Stepwise mutation of an antibody Fv against a VapC ribonuclease

Target, ribonuclease VapC from Thermoproteota: MTVLDASFLAKVVLEEEGSRAARRLLRGWLEAGEPLHTVDLAYAELVNVLWKHAAKIGDLEPGQALEALEDLDRLWRLLDVHPAPELARDALRIAVEENVTGYDALYLAAATRYGGPLATFDQRLAAAAHRLGVTVAP

Starting antibody Fv: VH: EVQLQESGPGLAKPSQTLSLTCSVTGSSITDDDWNWIRKFPGNKLEYMGYINYLGMKFYNPSLKSQISITRDTSKNHYYLQLNSVTTEDTATYYCAREKYPEYGLDVWGTGTTVTVSS VL: DIVLTQSPASLPVSLGQRATISCRASKSVYDLDENYLHWYQQKPGQPPKPLIYLASNLASGVPARFSGSGSGTDFTLNIHPVEEEDAATYYCQHNVEDPDTFGGGTKLEIK

Backbone model:
Amino acid sequence: MTVLDASFLAKVVLEEEGSRAARRLLRGWLEAGEPLHTVDLAYAELVNVLWKHAAKIGDLEPGQALEALEDLDRLWRLLDVHPAPELARDALRIAVEENVTGYDALYLAAATRYGGPLATFDQRLAAAAHRLGVTVAP
Amino acid sequence: EVQLQESGPGLAKPSQTLSLTCSVTGSSITDDDWNWIRKFPGNKLEYMGYINYLGMKFYNPSLKSQISITRDTSKNHYYLQLNSVTTEDTATYYCAREKYPEYGLDVWGTGTTVTVSS
Amino acid sequence: DIVLTQSPASLPVSLGQRATISCRASKSVYDLDENYLHWYQQKPGQPPKPLIYLASNLASGVPARFSGSGSGTDFTLNIHPVEEEDAATYYCQHNVEDPDTFGGGTKLEIK
């Protein structure tokens, strides 16, 4: 059981530092039949990431950003996607107790509930996961 | 036995779009990562990009404005399209498989030579 | 991009001697406890053929006279003893991060 956050999903669909490692980990989990999970929020976060790359950073053309979104859709169909309201009470408790955002806490709540590693490239989220006894990948 | 075979026009004119096909037998293209590489006159190799087992595409930044890689899973083919070619795109084009990153490009096609000239 | 610099570009060698080919990376190719550096052999009129994977492991069917070594940024391909059939161009390649790149090639010639 592995929970993927938005930062991990971004590495998978983009070509940046850490992307090859993310894609290799993902492939290994899929081949092993590992159940992969995320929160529905992650899709909205990815839309924002792609907007930033196209409109602010300027390293993607708008058409390339749309292509990356299509790639996310291919991956999304393989994930068990959890509605944020199902996690909201646990997420709010975690956010207050661990002093993290409600966005980050949704992933922590999913990882805690499903007993899985959290797959993330976000250092602050990884640190919070460790305090909760949640294994982090990579 | 996995086998890859490139096919293409042999000759193209500057400003045209170059289209190549890689025909794959002995394995499904939904199982592995499928690459394009070219060799220039002078024996330099250039990695061009790949389409992965899920259909995601990743390109060499140097080619990003020109290149498109697609696949047709029902035919078990994948394709290279290179827009606005110049004489600098004259090369032998190879398709290649990466099954596991640890083994690199483990199966190659025989190559197809494309000359771009007026 | 990680630049792979091969030396020498051309390597004349006598039958039975040792051939040594260097590949240097501009950035470490070490990740996930492995060196993602591979070697290929290409004879005229043929596609490249896998030779060595992960710096030091022989690909299937490759004779034991081929060996690879190194880690991080400095890698070596050795052929000993050199045989007639080893006349080819040799390339190193990495796949540790996007994009993959190849070395410039080393042409081994039997003199």
């Amino acid at each position: 059981m592995t929970v993927l956050d938005a930062s991990f999903l971004a590495k998978v669909v983009l070509e940046e530092e850490g992307s090859r490692a993310a894609r290799r980990l993902l492939r290994g989990w899929l081949e092993a039949g590992e159940p992969l999970h995320t929160v529905d929020l992650a899709y909205a976060e990815l839309v924002n990431v792609l907007w930033k790359h196209a409109a602010k950073i300027g390293d993607l053309e708008p058409g390339q950003a749309l292509e990356a979104l299509e790639d996310l859709d291919r991956l999304w169909r393989l994930l068990d996607v959890h509605p944020a309201p199902e996690l909201a009470r646990d997420a709010l408790r975690i956010a207050v107790e661990e002093n993290v955002t409600g966005y980050d806490a949704l992933y922590l709540a999913a990882a805690t509930r499903y007993g899985g590693p959290l797959a993330t490239f976000d250092q602050r989220l990884a640190a919070a996961a460790h305090r909760l006894g949640v294994t982090v990948a990579p | 036995e996995v086998q890859l075979q490139e096919s293409g026009p042999g000759l193209a004119k500057p400003s045209q779009t170059l289209s190549l096909t890689c025909s794959v037998t002995g394995s499904s293209i939904t199982d592995d990562d499928w690459n394009w590489i070219r060799k220039f006159p002078g024996n330099k190799l250039e990695y061009m990009g790949y389409i992965n087992y899920l259909g995601m595409k990743f390109y060499n930044p140097s080619l990003k404005s020109q290149i498109s890689i697609t696949r047709d899973t029902s035919k078990n083919h994948y394709y290279l399209q290179l827009n606005s070619v110049t004489t600098e795109d004259t090369a032998t084009y190879y398709c290649a498989r990466e099954k596991y990153p640890e083994y690199g490009l483990d199966v190659w096609g025989t190559g197809t030579t494309v000359t771009v000239s007026s | 991009d990680i630049v792979l610099t091969q030396s020498p570009a051309s390597l004349p060698v006598s039958l039975g001697q040792r051939a040594t080919i260097s590949c240097r990376a501009s950035k470490s190719v070490y990740d996930l406890d492995e060196n993602y550096l591979h070697w290929y052999q290409q004879k005229p009129g043929q596609p490249p053929k896998p030779l060595i994977y992960l710096a030091s492991n022989l690909a299937s069917g490759v004779p034991a006279r081929f060996s690879g070594s190194g880690s991080g940024t400095d890698f070596t391909l050795n052929i000993h003893p050199v045989e007639e059939e080893d006349a080819a161009t040799y390339y190193c390649q990495h796949n540790v991060e996007d994009p993959d790149t190849f070395g410039g090639g080393t042409k081994l010639e039997i003199k």

The site was mostly helical, with target arginines R20, R23, R24, R27 and R74, acidic E15, E31, E67 and D71, and nonpolar residues such as A21, L25 and L30. Antibody residues are numbered sequentially along each chain. All structures and binding changes were computed, not measured. Each step was made on, and compared with, the best design so far, called the template.

In step 1, heavy-chain Y53L+F58Y was predicted to be harmful. Heavy-chain Y53 had lain against target R27 and L30, whereas leucine reached only R27. The new tyrosine hydrogen-bonded to the target V12 backbone, but heavy-chain K57 lost its salt bridge to target E67, and heavy-chain Y59 its backbone hydrogen bond to target E15.

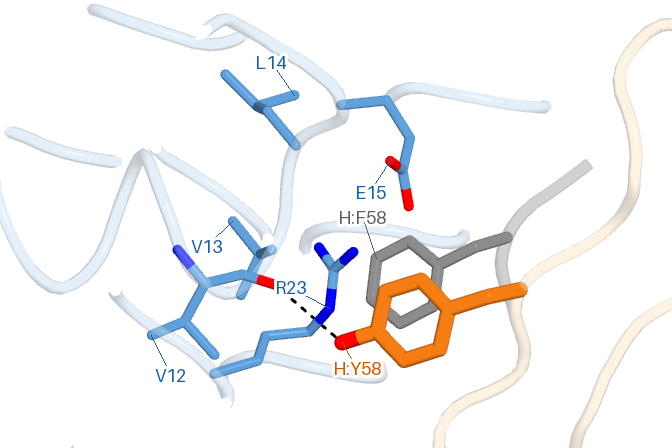
Heavy-chain F58Y near target V12, E15 and R23, with the old side chain gray, the new one orange and target residues blue. Dashes in these pictures mark polar contacts in a single prediction; some don't hold up in repeat predictions, and the text doesn't count them.

Step 2, heavy-chain D33S+Y59D, brought a large predicted loss. No reliable complex could be modelled, so the explanation is tentative. Serine could not keep the aspartate's salt bridge to target R27, and the new acid at position 59 may have been repelled by target E15.

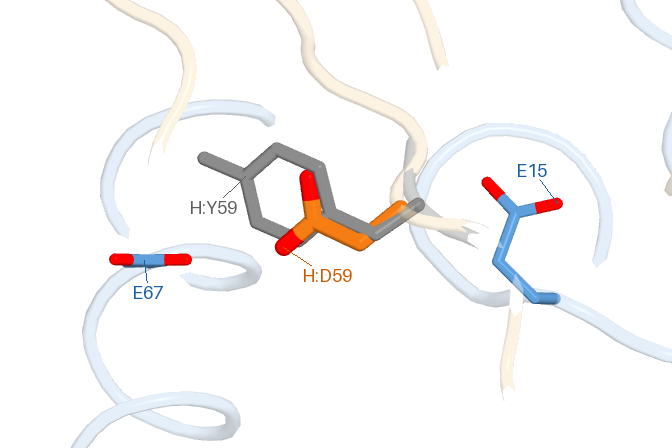
Heavy-chain Y59D near target E15 and E67.

With heavy-chain Y53T+Y100N in step 3, the modelled interface improved, and this became the template. Both smaller residues only grazed target R27, and the packing on target L30 disappeared. The benefit may have arisen elsewhere: light-chain L32 settled against target A21 and L25, and light-chain N95 gained a hydrogen bond to target R24.

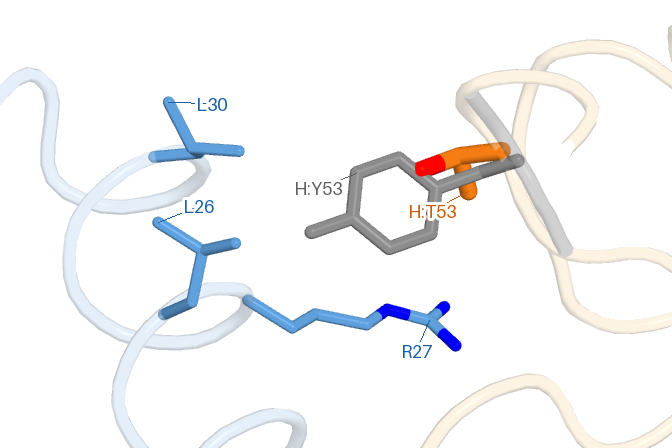
Heavy-chain Y53T near target R27 and L30.

Step 4, heavy-chain T53Y+G104D, gave a predicted gain and was carried forward. The restored tyrosine again covered target R27 and L30, as suits a broad ring beside nonpolar carbon chains. Heavy-chain N100 now hydrogen-bonded to target E31, and heavy-chain Y103 rested on target R24. Position 104 had no lasting target contact before or after, so any contribution from it was presumably indirect.

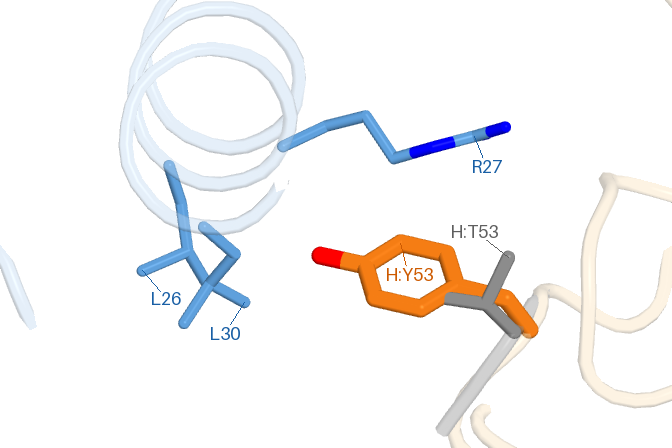
Heavy-chain T53Y near target R27 and L30.

Predicted binding was reduced by heavy-chain D31N+F58Y in step 5. Position 31 kept its backbone hydrogen bond to target R27, and the tyrosine again added one to the target V12 backbone while retaining its packing. These contacts did not explain the loss, although removing a negative charge near R27 may have contributed.

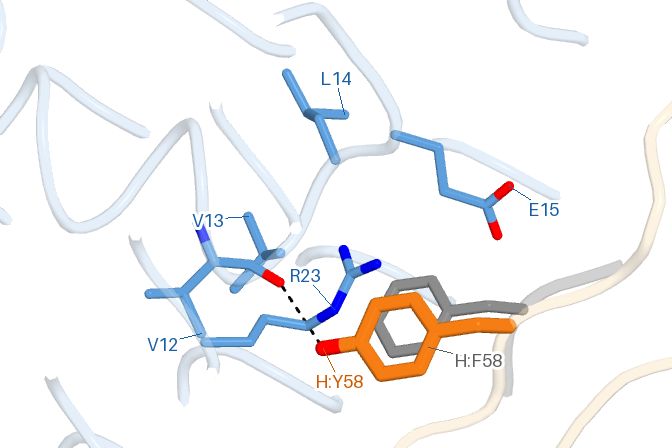
Heavy-chain F58Y near target V12, E15 and R23.

In step 6, heavy-chain Y53L+N100D left predicted binding essentially unchanged, and the template stayed. Leucine touched target R27, L30 and E31. The aspartate formed a salt bridge with R27 and a hydrogen bond to the target G28 backbone, but sat close to the like-charged E31. Heavy-chain D32 and K57 lost their salt bridges, so gains and losses may have cancelled.

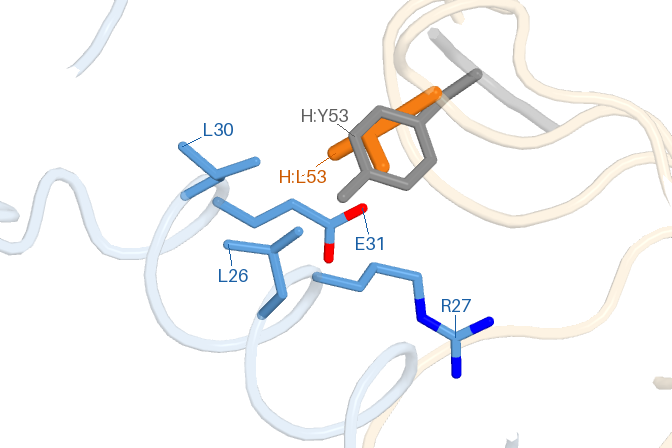
Heavy-chain Y53L near target R27, L30 and E31.

The step 7 variant, light-chain D31M+D98Y, was expected to be a weaker binder. Methionine spread over target R20, A21 and R24, where aspartate had only brushed A21. The tyrosine lay against target E15, ending a like-charge approach but giving up salt bridges to target R20 and R23. Hydrogen bonds from heavy-chain N100 to target E31 and from light-chain N95 to R24 also disappeared, and the extra packing apparently did not compensate.

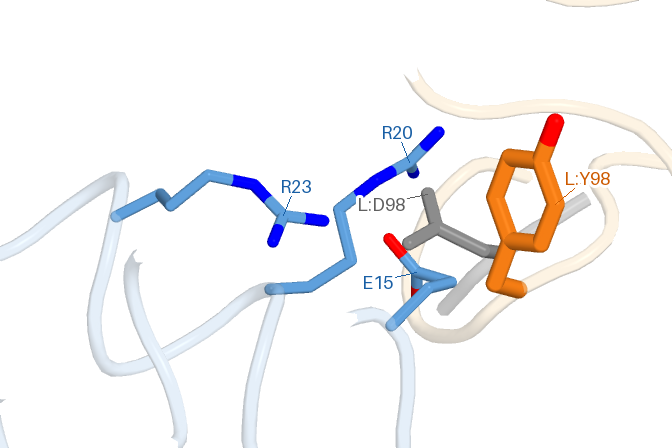
Light-chain D98Y near target E15, R20 and R23.

Step 8 combined heavy-chain I29V+M56F+N100Y with light-chain D98S and was predicted to be helpful, becoming the new template. At heavy-chain position 56, methionine's contacts with target V12 and D71 gave way to ring packing on D71 and R74. The returning heavy-chain Y100 covered target R27, G28 and E31 in place of a hydrogen bond, while position 29 stayed out of contact.

Light-chain S98 touched target E15 without charge repulsion. It gave up the same salt bridges as the tyrosine in step 7, suggesting that they were dispensable, as was the one from heavy-chain D33 to target R27, also lost here. No single mutation could be credited with the gain.

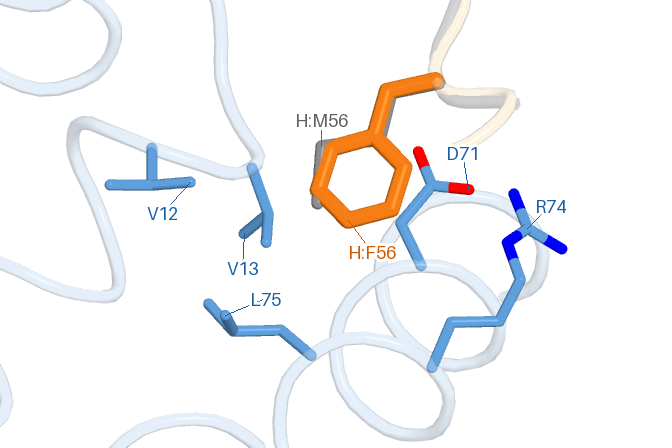
Heavy-chain M56F near target V12, D71 and R74.

The modelled interface deteriorated with heavy-chain D32W+F58W in step 9. Tryptophan at position 32 made only glancing contact with target R27, where aspartate had formed a salt bridge. The larger ring at position 58 reached target E15 as well as R23, and light-chain S98 gained a hydrogen bond to E15. The lost charge pair or the added bulk may have outweighed these contacts.

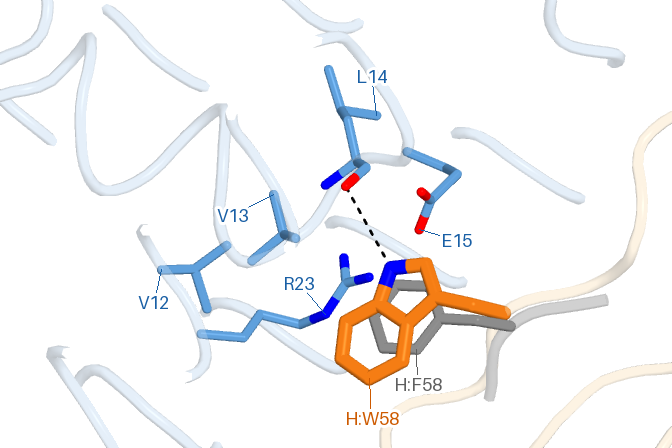
Heavy-chain F58W near target E15 and R23.

Step 10, heavy-chain Y100K with light-chain D31T, produced a predicted loss. Lysine formed a salt bridge with target E31 but no longer covered target G28, and it brought a positive charge beside target R27, which may have offset the new pairing. The threonine, like the aspartate before it, scarcely reached target A21.

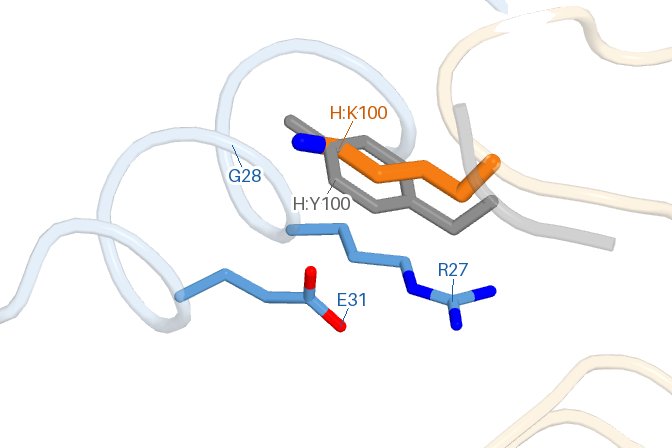
Heavy-chain Y100K near target R27, G28 and E31.

In step 11, heavy-chain N52S+P101L with light-chain L32N+S98L was predicted to be harmful. The heavy-chain positions had little or no target contact either way. Light-chain L98 added contact with target R20 to that with E15, but light-chain N32 gave up most of leucine's packing on target A21 and L25. A polar amide plausibly suited that nonpolar patch poorly.

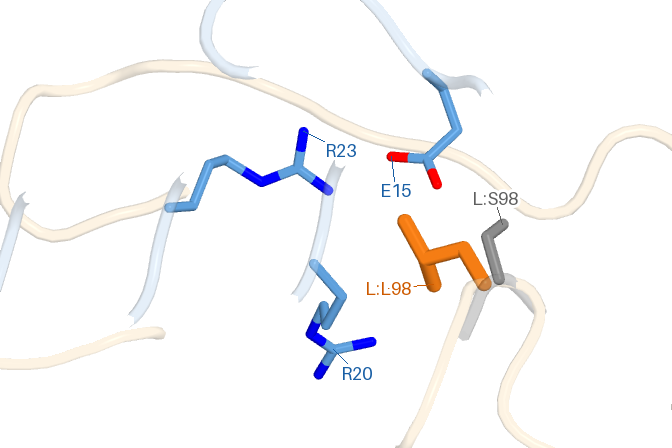
Light-chain S98L near target E15, R20 and R23.

Predicted binding was greatly reduced in step 12 by heavy-chain Y50I+K57F+F58L with light-chain D100E. Isoleucine could not supply the tyrosine's hydrogen bond to target R23. Phenylalanine at position 57 traded the salt bridge to target E67 for packing on target E15 and a backbone hydrogen bond to R23, while leucine touched E15 instead of R23. The glutamate kept the salt bridge to target R20, which pointed toward the heavy-chain mutations as the likelier cause.

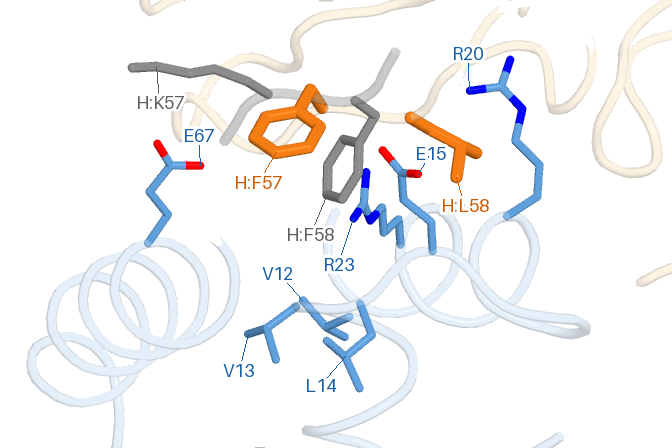
Heavy-chain F58L and K57F near target E15, R23 and E67.

Step 13, heavy-chain D31E+F58L+Y103R with light-chain N95S, was expected to give a much weaker binder. The complex could not be placed with confidence, leaving the new contacts unknown. In the template, heavy-chain D31, F58 and Y103 had engaged target R27, R23 and R24, respectively, and the light-chain N95 backbone had bonded to target R20 and R24. An arginine facing R24 may have been repelled.

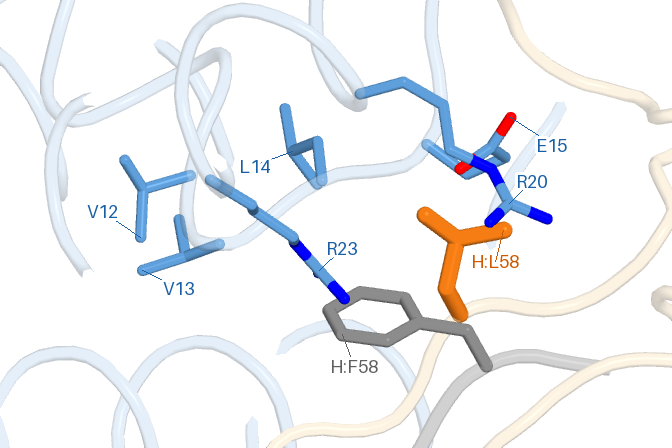
Heavy-chain F58L near target E15, R20 and R23.

A large predicted loss followed heavy-chain F56K with light-chain D100W in step 14. Lysine gained a salt bridge to target D71 and a hydrogen bond to the target V13 backbone, but left target R74. Tryptophan lay against target R20 without the aspartate's charge pairing. Heavy-chain Y50 and K57 also lost their bonds to target R23 and E67, suggesting a wider disturbance.

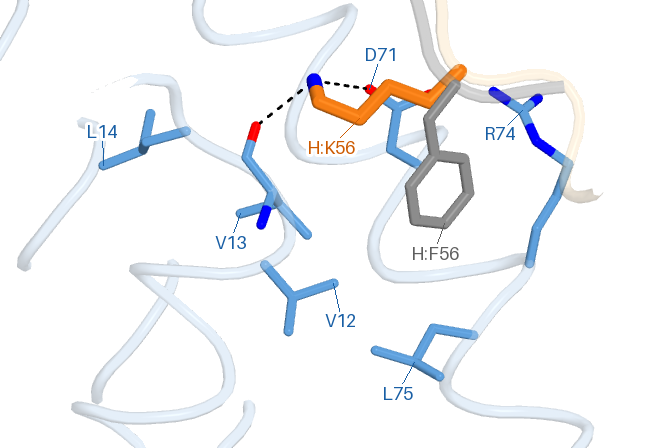
Heavy-chain F56K near target V13, D71 and R74.

In step 15, heavy-chain Y100F with light-chain V96I was predicted to be harmless but no improvement, and it was not kept. Phenylalanine covered target R27, G28 and E31 as tyrosine had, implying that the hydroxyl mattered little. Isoleucine, like valine, only skimmed target R20 and R24.

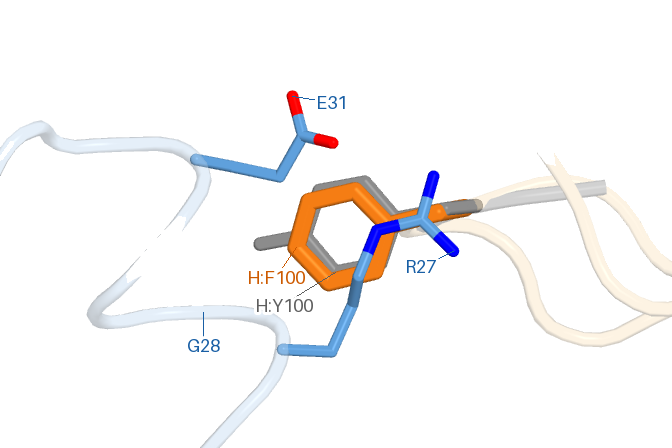
Heavy-chain Y100F near target R27, G28 and E31.

The best design overall came from step 8. It differed from the start by heavy-chain I29V+M56F+G104D and light-chain D98S, both mutations from step 3 having reverted. Its interface was modelled with confidence, and its predicted binding was far better than that of the starting Fv.

Final sequence: VH: EVQLQESGPGLAKPSQTLSLTCSVTGSSVTDDDWNWIRKFPGNKLEYMGYINYLGFKFYNPSLKSQISITRDTSKNHYYLQLNSVTTEDTATYYCAREKYPEYDLDVWGTGTTVTVSS VL: DIVLTQSPASLPVSLGQRATISCRASKSVYDLDENYLHWYQQKPGQPPKPLIYLASNLASGVPARFSGSGSGTDFTLNIHPVEEEDAATYYCQHNVESPDTFGGGTKLEIK

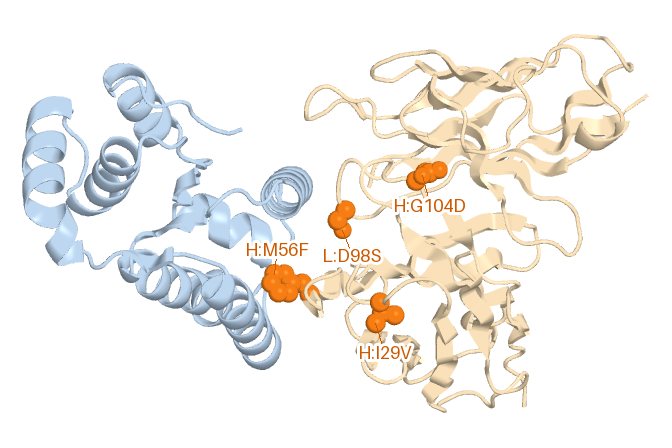
The whole final complex, with the target pale blue, the antibody pale orange and side chains differing from the start as orange spheres.

Although no mutation was tested alone, the predictions favored aromatic rings against the target's long charged side chains: heavy-chain Y53 on R27 and L30, F56 on D71 and R74, F58 on R23, Y103 on R24, and tyrosine or phenylalanine at heavy-chain position 100 across R27, G28 and E31. They also favored selected polar partners: heavy-chain D32 for target R27, Y50 for R23 and K57 for E67, and an acid at light-chain position 100 for R20. On the light chain, nonpolar L32 suited target A21 and L25, small neutral S98 was accommodated beside E15, and the N95 backbone held R20 and R24.

The predictions disfavored designs that replaced heavy-chain F58 with tyrosine, tryptophan or leucine, placed lysine at heavy-chain position 56 or 100, put a bulky residue at light-chain position 98, or removed the acid at heavy-chain position 32 or light-chain position 100. On this mixed-charge surface, an extra salt bridge or hydrogen bond was no guarantee of a predicted gain.